The target was a sulfotransferase domain-containing protein from a viral metagenome, with this sequence: MYTQFVCLSGLPRSGSTLLSAILSQNPLIHAEGNSAVCQLMWDTYNSCTINAKEQLAANNKQSIVGEFIKQIPDVYYKNKSATETIIVDKCRSWTIPSNIEILRKFIDANIKIIVLERSVLEVMSSFVKLYSDNNVDGVSVQKRLLEYNSEPIMRSVVGLNWAKQNNQTNTFLFINYNELINQTESTIAKIYTFCGWTPFKHDFNNVTIKYPENDEVYGIKGQHEIRPRVNKRQYTVSLTKETVDTCLMCDKLLSNTTLLPPGLCIPIPANGPTHIS

The starting design was a 64-residue minibinder: MLTKEQLEMIEKIAKLFGRAAVFVLSESGYTKFFGLSEDELFEYYANNAKQILTEEAEEAAKSN

Folding the sequences together gives this model.
Amino acid sequence: MYTQFVCLSGLPRSGSTLLSAILSQNPLIHAEGNSAVCQLMWDTYNSCTINAKEQLAANNKQSIVGEFIKQIPDVYYKNKSATETIIVDKCRSWTIPSNIEILRKFIDANIKIIVLERSVLEVMSSFVKLYSDNNVDGVSVQKRLLEYNSEPIMRSVVGLNWAKQNNQTNTFLFINYNELINQTESTIAKIYTFCGWTPFKHDFNNVTIKYPENDEVYGIKGQHEIRPRVNKRQYTVSLTKETVDTCLMCDKLLSNTTLLPPGLCIPIPANGPTHIS
Amino acid sequence: MLTKEQLEMIEKIAKLFGRAAVFVLSESGYTKFFGLSEDELFEYYANNAKQILTEEAEEAAKSN
Repeated sequence: MYTQFVCLSGLPRSGSTLLSAILSQNPLIHAEGNSAVCQLMWDTYNSCTINAKEQLAANNKQSIVGEFIKQIPDVYYKNKSATETIIVDKCRSWTIPSNIEILRKFIDANIKIIVLERSVLEVMSSFVKLYSDNNVDGVSVQKRLLEYNSEPIMRSVVGLNWAKQNNQTNTFLFINYNELINQTESTIAKIYTFCGWTPFKHDFNNVTIKYPENDEVYGIKGQHEIRPRVNKRQYTVSLTKETVDTCLMCDKLLSNTTLLPPGLCIPIPANGPTHIS
Repeated sequence: MLTKEQLEMIEKIAKLFGRAAVFVLSESGYTKFFGLSEDELFEYYANNAKQILTEEAEEAAKSN
């Protein structure tokens, strides 16, 4: 049974594996790799509110939607330690408006989302280096990673843009990669304050992954490795002019919110499971 | 004054962002649930991105 569900999201290659490894030193916190919980919650919501809507309504069972969704973290993390009452769930899609509304409605009205950010150009450079180390053509991978329907970059950029414009209720804590690397102790303290956690003394000089992912399932070796010491990675890679221009313009869009209206804050439809009397 | 090449790149990136935003909202089911026009959402996000990128580029040109 978990007592708190906290999200870890943001841009890929922005320190989430390192942060999860640091946080998992705390025996109260379960933090592992990329999670399917976000997808499972969304699919359950859709199944109950669209596909099976008539059966649930006809049998007076609309109220079970919330119970299904609340139980997903307990099922997904059934093998965590009993002392780990805090779940930190890692998914780049936690900044997508529909997923946040499900969390607010069914999990925690005051949900906390840690959002990691880094220059999109540096994120791209990190990916190109990773793919080059796996013998994948760098030019073709650059084009693929910048397509409008591409996970992991463009989806994360859209979500980050939305989150930055919609933090009026202090749902998000934005952590820059350089801040995490160069000011690690104070950054962890900010996360603890944001999440309301009792202080814990972390070891920043001996960080190991407690719950490793098998990156060969993803087809990319080394994707979720960390170094024992907290420091910034440096990359020398060849990026096309188109890639550089696109990444720099994405960075400008992420840094300038004065001309973008608040993003679409689309609530879950009023006639859905939220109106069970 | 922005060059033709600068304006074309800004337009391309603005459309990329608009397509990405519509894709995300469509994949999440929001467009279907709310009966939203994908074309209107595309124009909204692409035009806002174009405005931001154009103004940033024009400010950079004034600094020269």

The site was mostly helical. The binder's first helix lay against target Tyr148, Met154, Val158 and Met249, its second reached Trp42 and Ile266, and its third rested around Leu253. Two salt bridges accompanied this largely hydrophobic packing, joining binder Lys12 to target Glu242 and binder Glu27 to target Arg155. All structures and binding effects here were computed, and none was tested by experiment.

## Step 1: L53Y

Carrying L53Y, the binder formed a far weaker predicted interaction than the starting design, our first running best. Leu53, in the third helix, had nestled against target Met249, Lys252 and Leu253. With tyrosine, the binder could not be placed reliably, so we can only infer that the larger ring fitted this spot poorly.

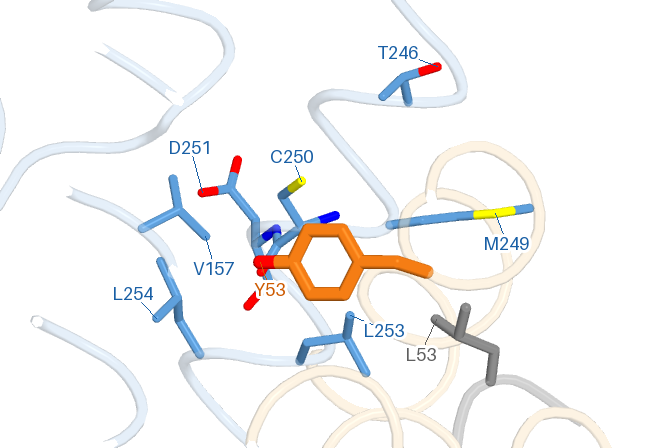
L53Y overlaid on the earlier pose near target Met249 and Leu253, with the old side chain gray, the new one orange and target residues blue. Throughout, dashed lines are the polar contacts of just the one model drawn; the discussion ignores those that don't recur across predictions.

## Step 2: G29Q and F33M

Predicted affinity following G29Q and F33M turned out far lower. Gly29, in a binder loop, had grazed target Trp42, while Phe33, in the second helix, had leaned on target Trp42 and Tyr45. No dependable binding arrangement emerged, and neither change could be blamed alone.

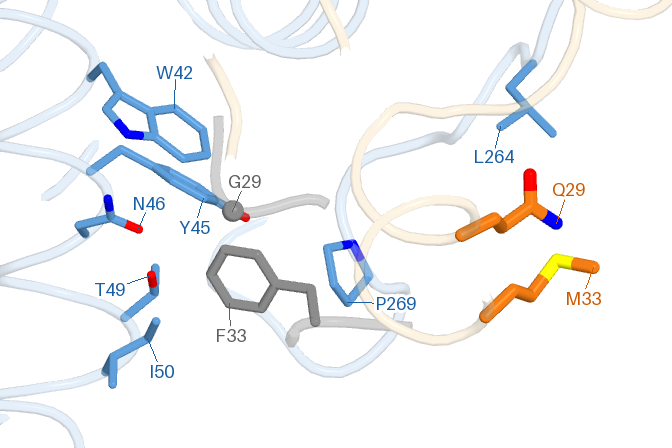
G29Q and F33M overlaid on the earlier pose near target Trp42 and Tyr45.

## Step 3: S28I and F34M

Bearing S28I and F34M, the binder was predicted to bind far less strongly. Its loop residue Ser28 had brushed target Trp42, Ile96 and Ser98, and Phe34, in the second helix, had met target Ile266 and Pro269. The variant's placement was uncertain, leaving the two effects unresolved.

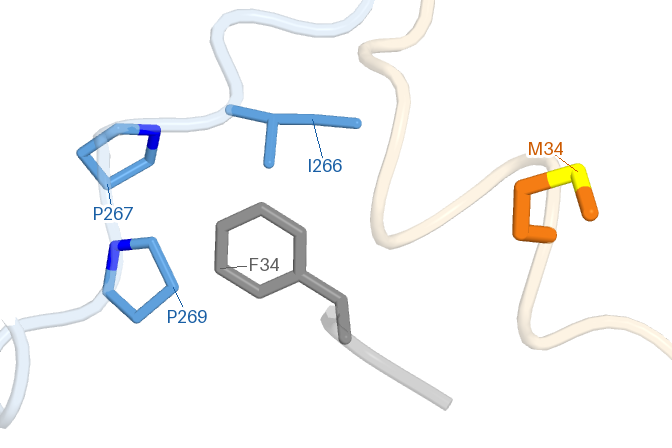
F34M overlaid on the earlier pose near target Ile266 and Pro269.

## Step 4: A20F

Next came A20F, whose modelled binding was weaker than that of the running best. Ala20, in the first helix, had sat against target Tyr148 and Met154. The new contacts could not be established, but where a methyl group already reached the target, a phenyl ring may have lacked room.

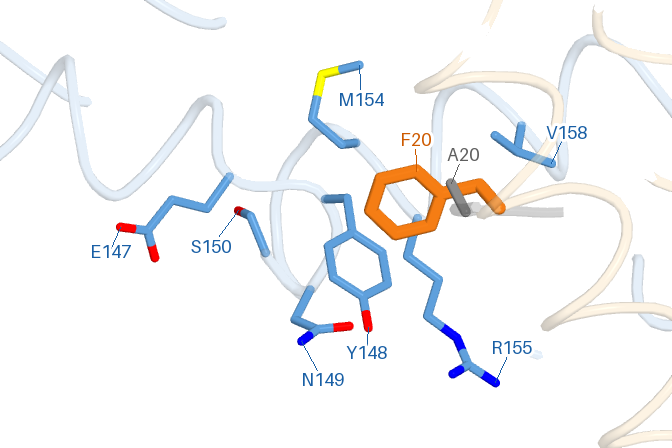
A20F among target Tyr148, Met154, Arg155 and Val158.

## Step 5: S28F

With S28F, the computed interaction was far weaker than that of the running best. The loop serine's light contact with target Trp42, Ile96 and Ser98 gave way to an ill-defined complex. Both variants with a bulky hydrophobe here fared badly, suggesting a preference for something small or polar.

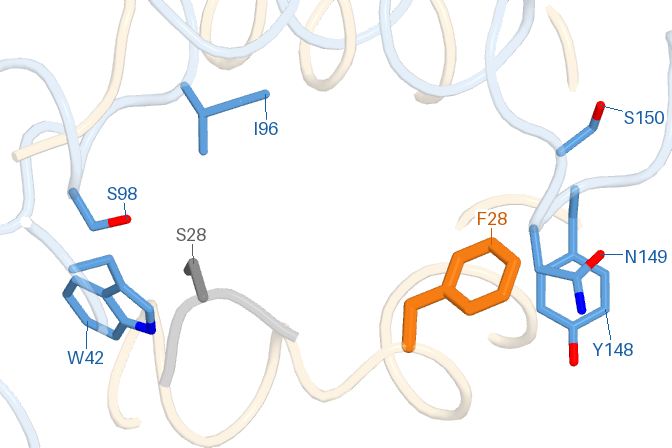
S28F overlaid on the earlier pose near target Trp42, Ile96 and Ser98.

## Step 6: R19K

Expected affinity after R19K came out much lower. Arg19, in the first helix, had lain against target Tyr148, whereas the lysine variant found no settled position. Since both side chains are positive, charge alone was apparently insufficient.

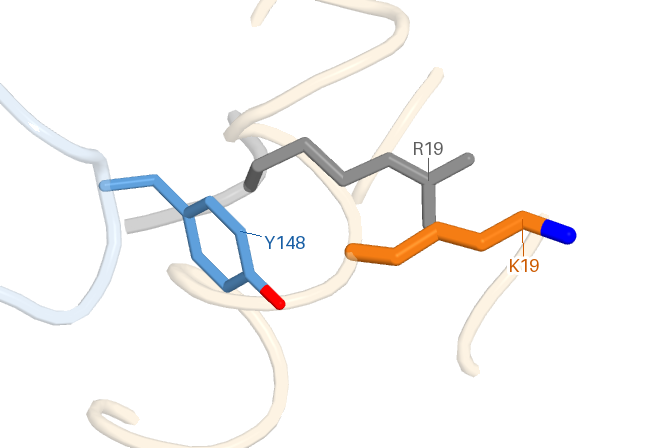
R19K overlaid on the earlier pose beside target Tyr148.

## Step 7: Q51S

Bearing Q51S, the binder was modelled as binding far less strongly. Gln51, in the third helix, had made no lasting contact with the target, yet the variant could not be reliably positioned. The contacts did not explain this result.

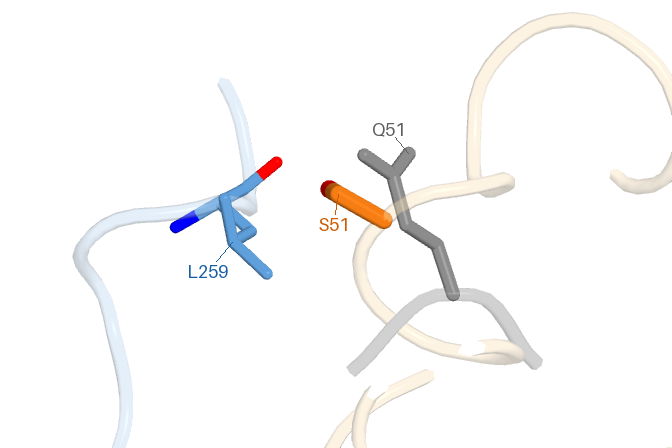
Q51S overlaid on the earlier pose near target Leu259.

## Step 8: Y45Q

For the Y45Q variant, predicted binding was far weaker than that of the running best. The binder's own Tyr45, in the third helix, had no consistent target partner, and the new complex was uncertain. The ring may have supported the binder's fold, though the contacts could not tell us.

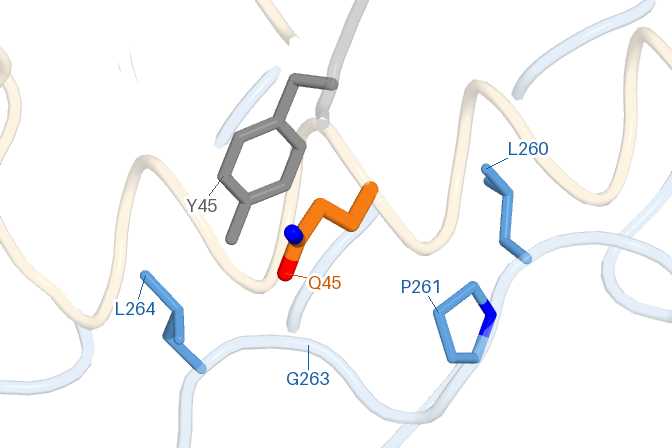
Y45Q overlaid on the earlier pose near target Leu260, Pro261 and Leu264.

## Step 9: R19L

Carrying R19L, the binder made a much weaker predicted interaction than the running best. Arginine's contact with target Tyr148 again gave way to an unreliable placement. Leucine is hydrophobic, but its shorter, branched shape may have suited that ring poorly.

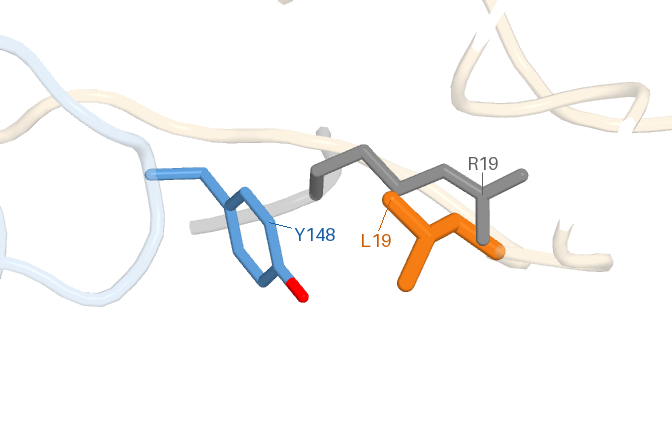
R19L overlaid on the earlier pose beside target Tyr148.

## Step 10: F33K

Computed affinity following F33K turned out far higher, making this the running best. Phe33 had rested on target Trp42 and Tyr45, while Lys33 held no steady contact. Elsewhere, binder Glu56 gained packing against target Lys252. A positive charge near target Glu101 may have helped, but the contacts did not account for so large a gain.

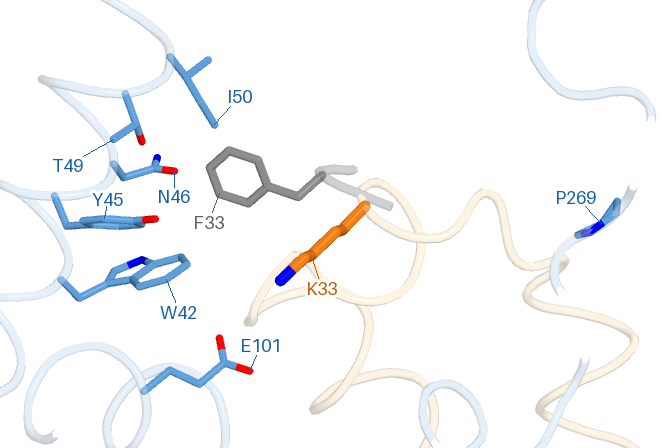
F33K near target Trp42, Tyr45 and Glu101.

## Step 11: E56N

With E56N added to F33K, the binder bound with about the same predicted strength, and the change was not kept. Glu56, in the third helix, had touched target Lys252 and hydrogen-bonded to Asn256. Asparagine retained only the packing, while binder Lys33 gained a salt bridge to target Glu101, perhaps offsetting the loss.

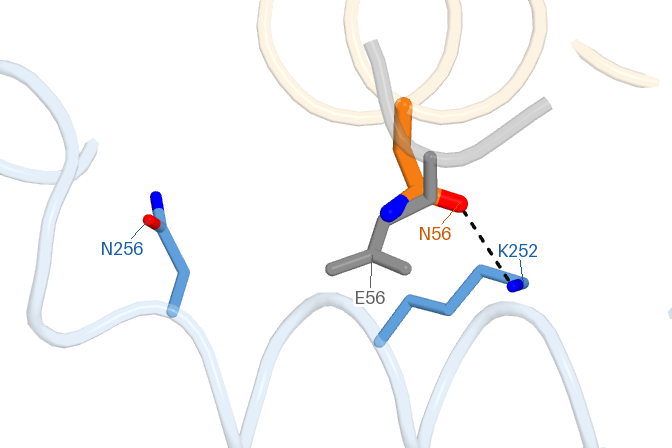
E56N beside target Lys252 and Asn256.

## Step 12: F17W and R19M

Next was the variant with F17W and R19M, whose modelled binding was stronger than that of the running best, so both first-helix changes were carried forward. Phe17 had contacted target Asn161 and Leu253, and tryptophan added Val157 and Cys250. Met19 preserved the contact with target Tyr148. Binder Val24 and Leu25 also reached target Trp162, and binder Lys33 paired with target Glu101. The larger ring plausibly filled its hydrophobic surroundings better, but neither change was tested alone.

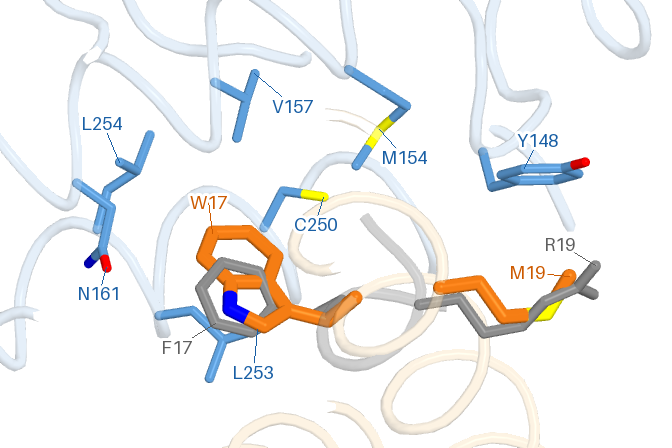
F17W and R19M with target Tyr148, Val157, Asn161, Cys250 and Leu253.

## Step 13: K12Y

Carrying K12Y, the binder formed a weaker computed interaction than the running best. In the first helix, the salt bridge from Lys12 to target Glu242 became a hydrogen bond from tyrosine. Binder Tyr44 gained contact with target Leu264, but this apparently did not repay the lost charge pairing.

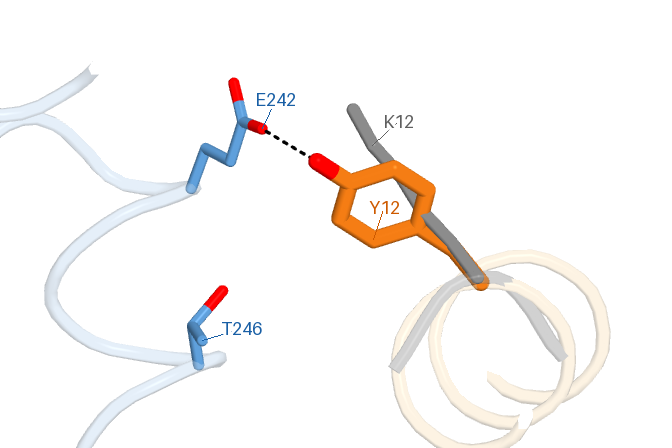
K12Y beside target Glu242 and Thr246.

## Step 14: V24A and E27Q

Predicted affinity after V24A and E27Q was lower. Val24, in the first helix, had touched target Ile96, Arg155, Val158 and Trp162, of which alanine kept only Trp162. In the binder's loop, Glu27 had no stable partner at this stage, whereas Gln27 hydrogen-bonded to target Arg155. Binder Ile52 also picked up target Leu259. The lost packing may have outweighed these gains, although the changes were not separated.

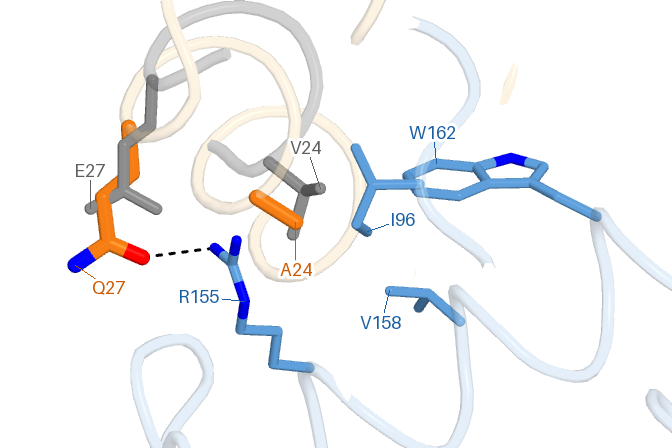
V24A and E27Q with target Ile96, Arg155, Val158 and Trp162.

## Step 15: M19V

Bearing M19V, the binder was expected to bind far less strongly. Valine still touched target Tyr148, but binder Val24 and Leu25 lost target Trp162, and binder Lys33 lost its salt bridge to target Glu101. Valine branches next to the backbone and favors helices less than methionine does, so it may have disturbed how the first helix sat.

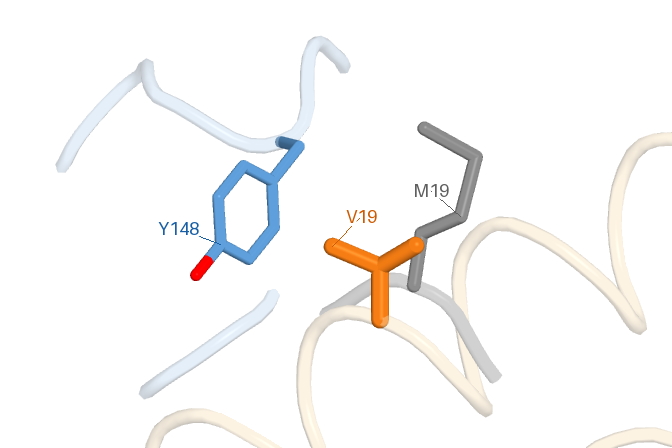
M19V beside target Tyr148.

## Step 16: L53R

For the L53R variant, computed binding was far weaker than that of the running best. Leucine had fitted against target Met249, Lys252 and Leu253, and with arginine no trustworthy arrangement appeared. Together with the tyrosine result, this suggested a spot suited to a compact, nonpolar side chain.

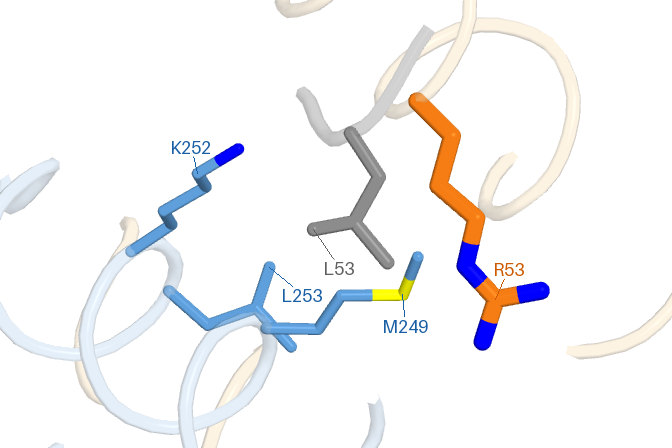
L53R overlaid on the earlier pose near target Met249, Lys252 and Leu253.

## Step 17: F34H

Carrying F34H, the binder formed a stronger predicted interaction than the running best, and the change was kept. Phe34 by then had no persistent target contact, whereas histidine hydrogen-bonded to target Glu101, so a polar ring probably suited this acidic neighbor better. Binder Leu25, Glu27 and Ser28 gained packing against target Pro97, Ile96 and Trp42, respectively. In exchange, binder Ala20 lost target Met154, and binder Val24 and Tyr45 lost their contacts with target Trp162.

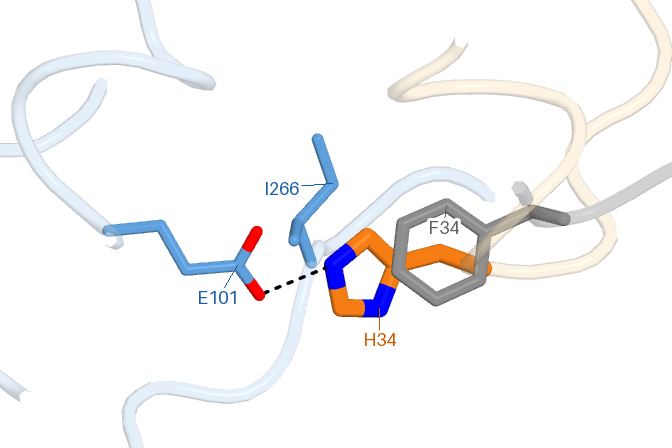
F34H near target Glu101 and Ile266.

## The design and its interface

The best design overall carried F17W, R19M, F33K and F34H, and was predicted to bind far more strongly than the start, with a confidently modelled interface: MLTKEQLEMIEKIAKLWGMAAVFVLSESGYTKKHGLSEDELFEYYANNAKQILTEEAEEAAKSN

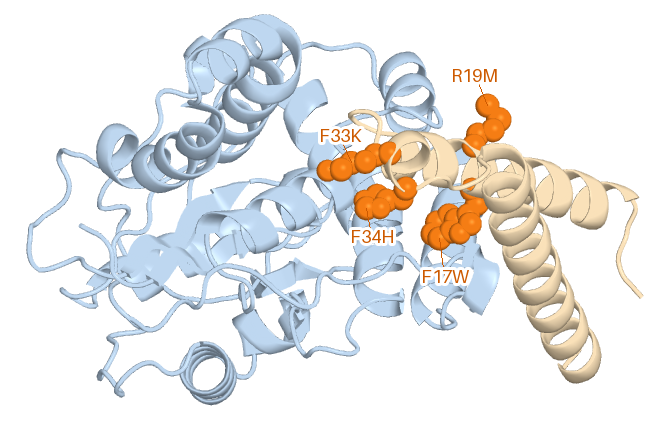
The whole final complex, with the target pale blue, the binder pale orange and side chains that differ from the start as orange spheres.

So what did this target want from a binder? The predictions favored a hydrophobic face on the first helix, with Trp17 against target Val157, Cys250 and Leu253, and Val24 against target Arg155 and Val158. Beside target Tyr148, they favored a long, flexible methionine at binder position 19, which arrived together with Trp17, and a small alanine at 20. On the third helix, they favored leucine at 53, against target Met249 and Leu253.

Around that packing, the preference was for polar partners to the target's acids: binder Lys12 for Glu242, and binder Lys33 and His34 for Glu101. Binder position 56 accepted either glutamate or asparagine.

The predictions argued against bulky rings at binder positions 20 and 28, tyrosine or arginine at 53, lysine, leucine or valine at 19, and tyrosine at 12. They also favored keeping binder Tyr45 and Gln51, whose replacement was costly even though neither had a steady target contact at the start.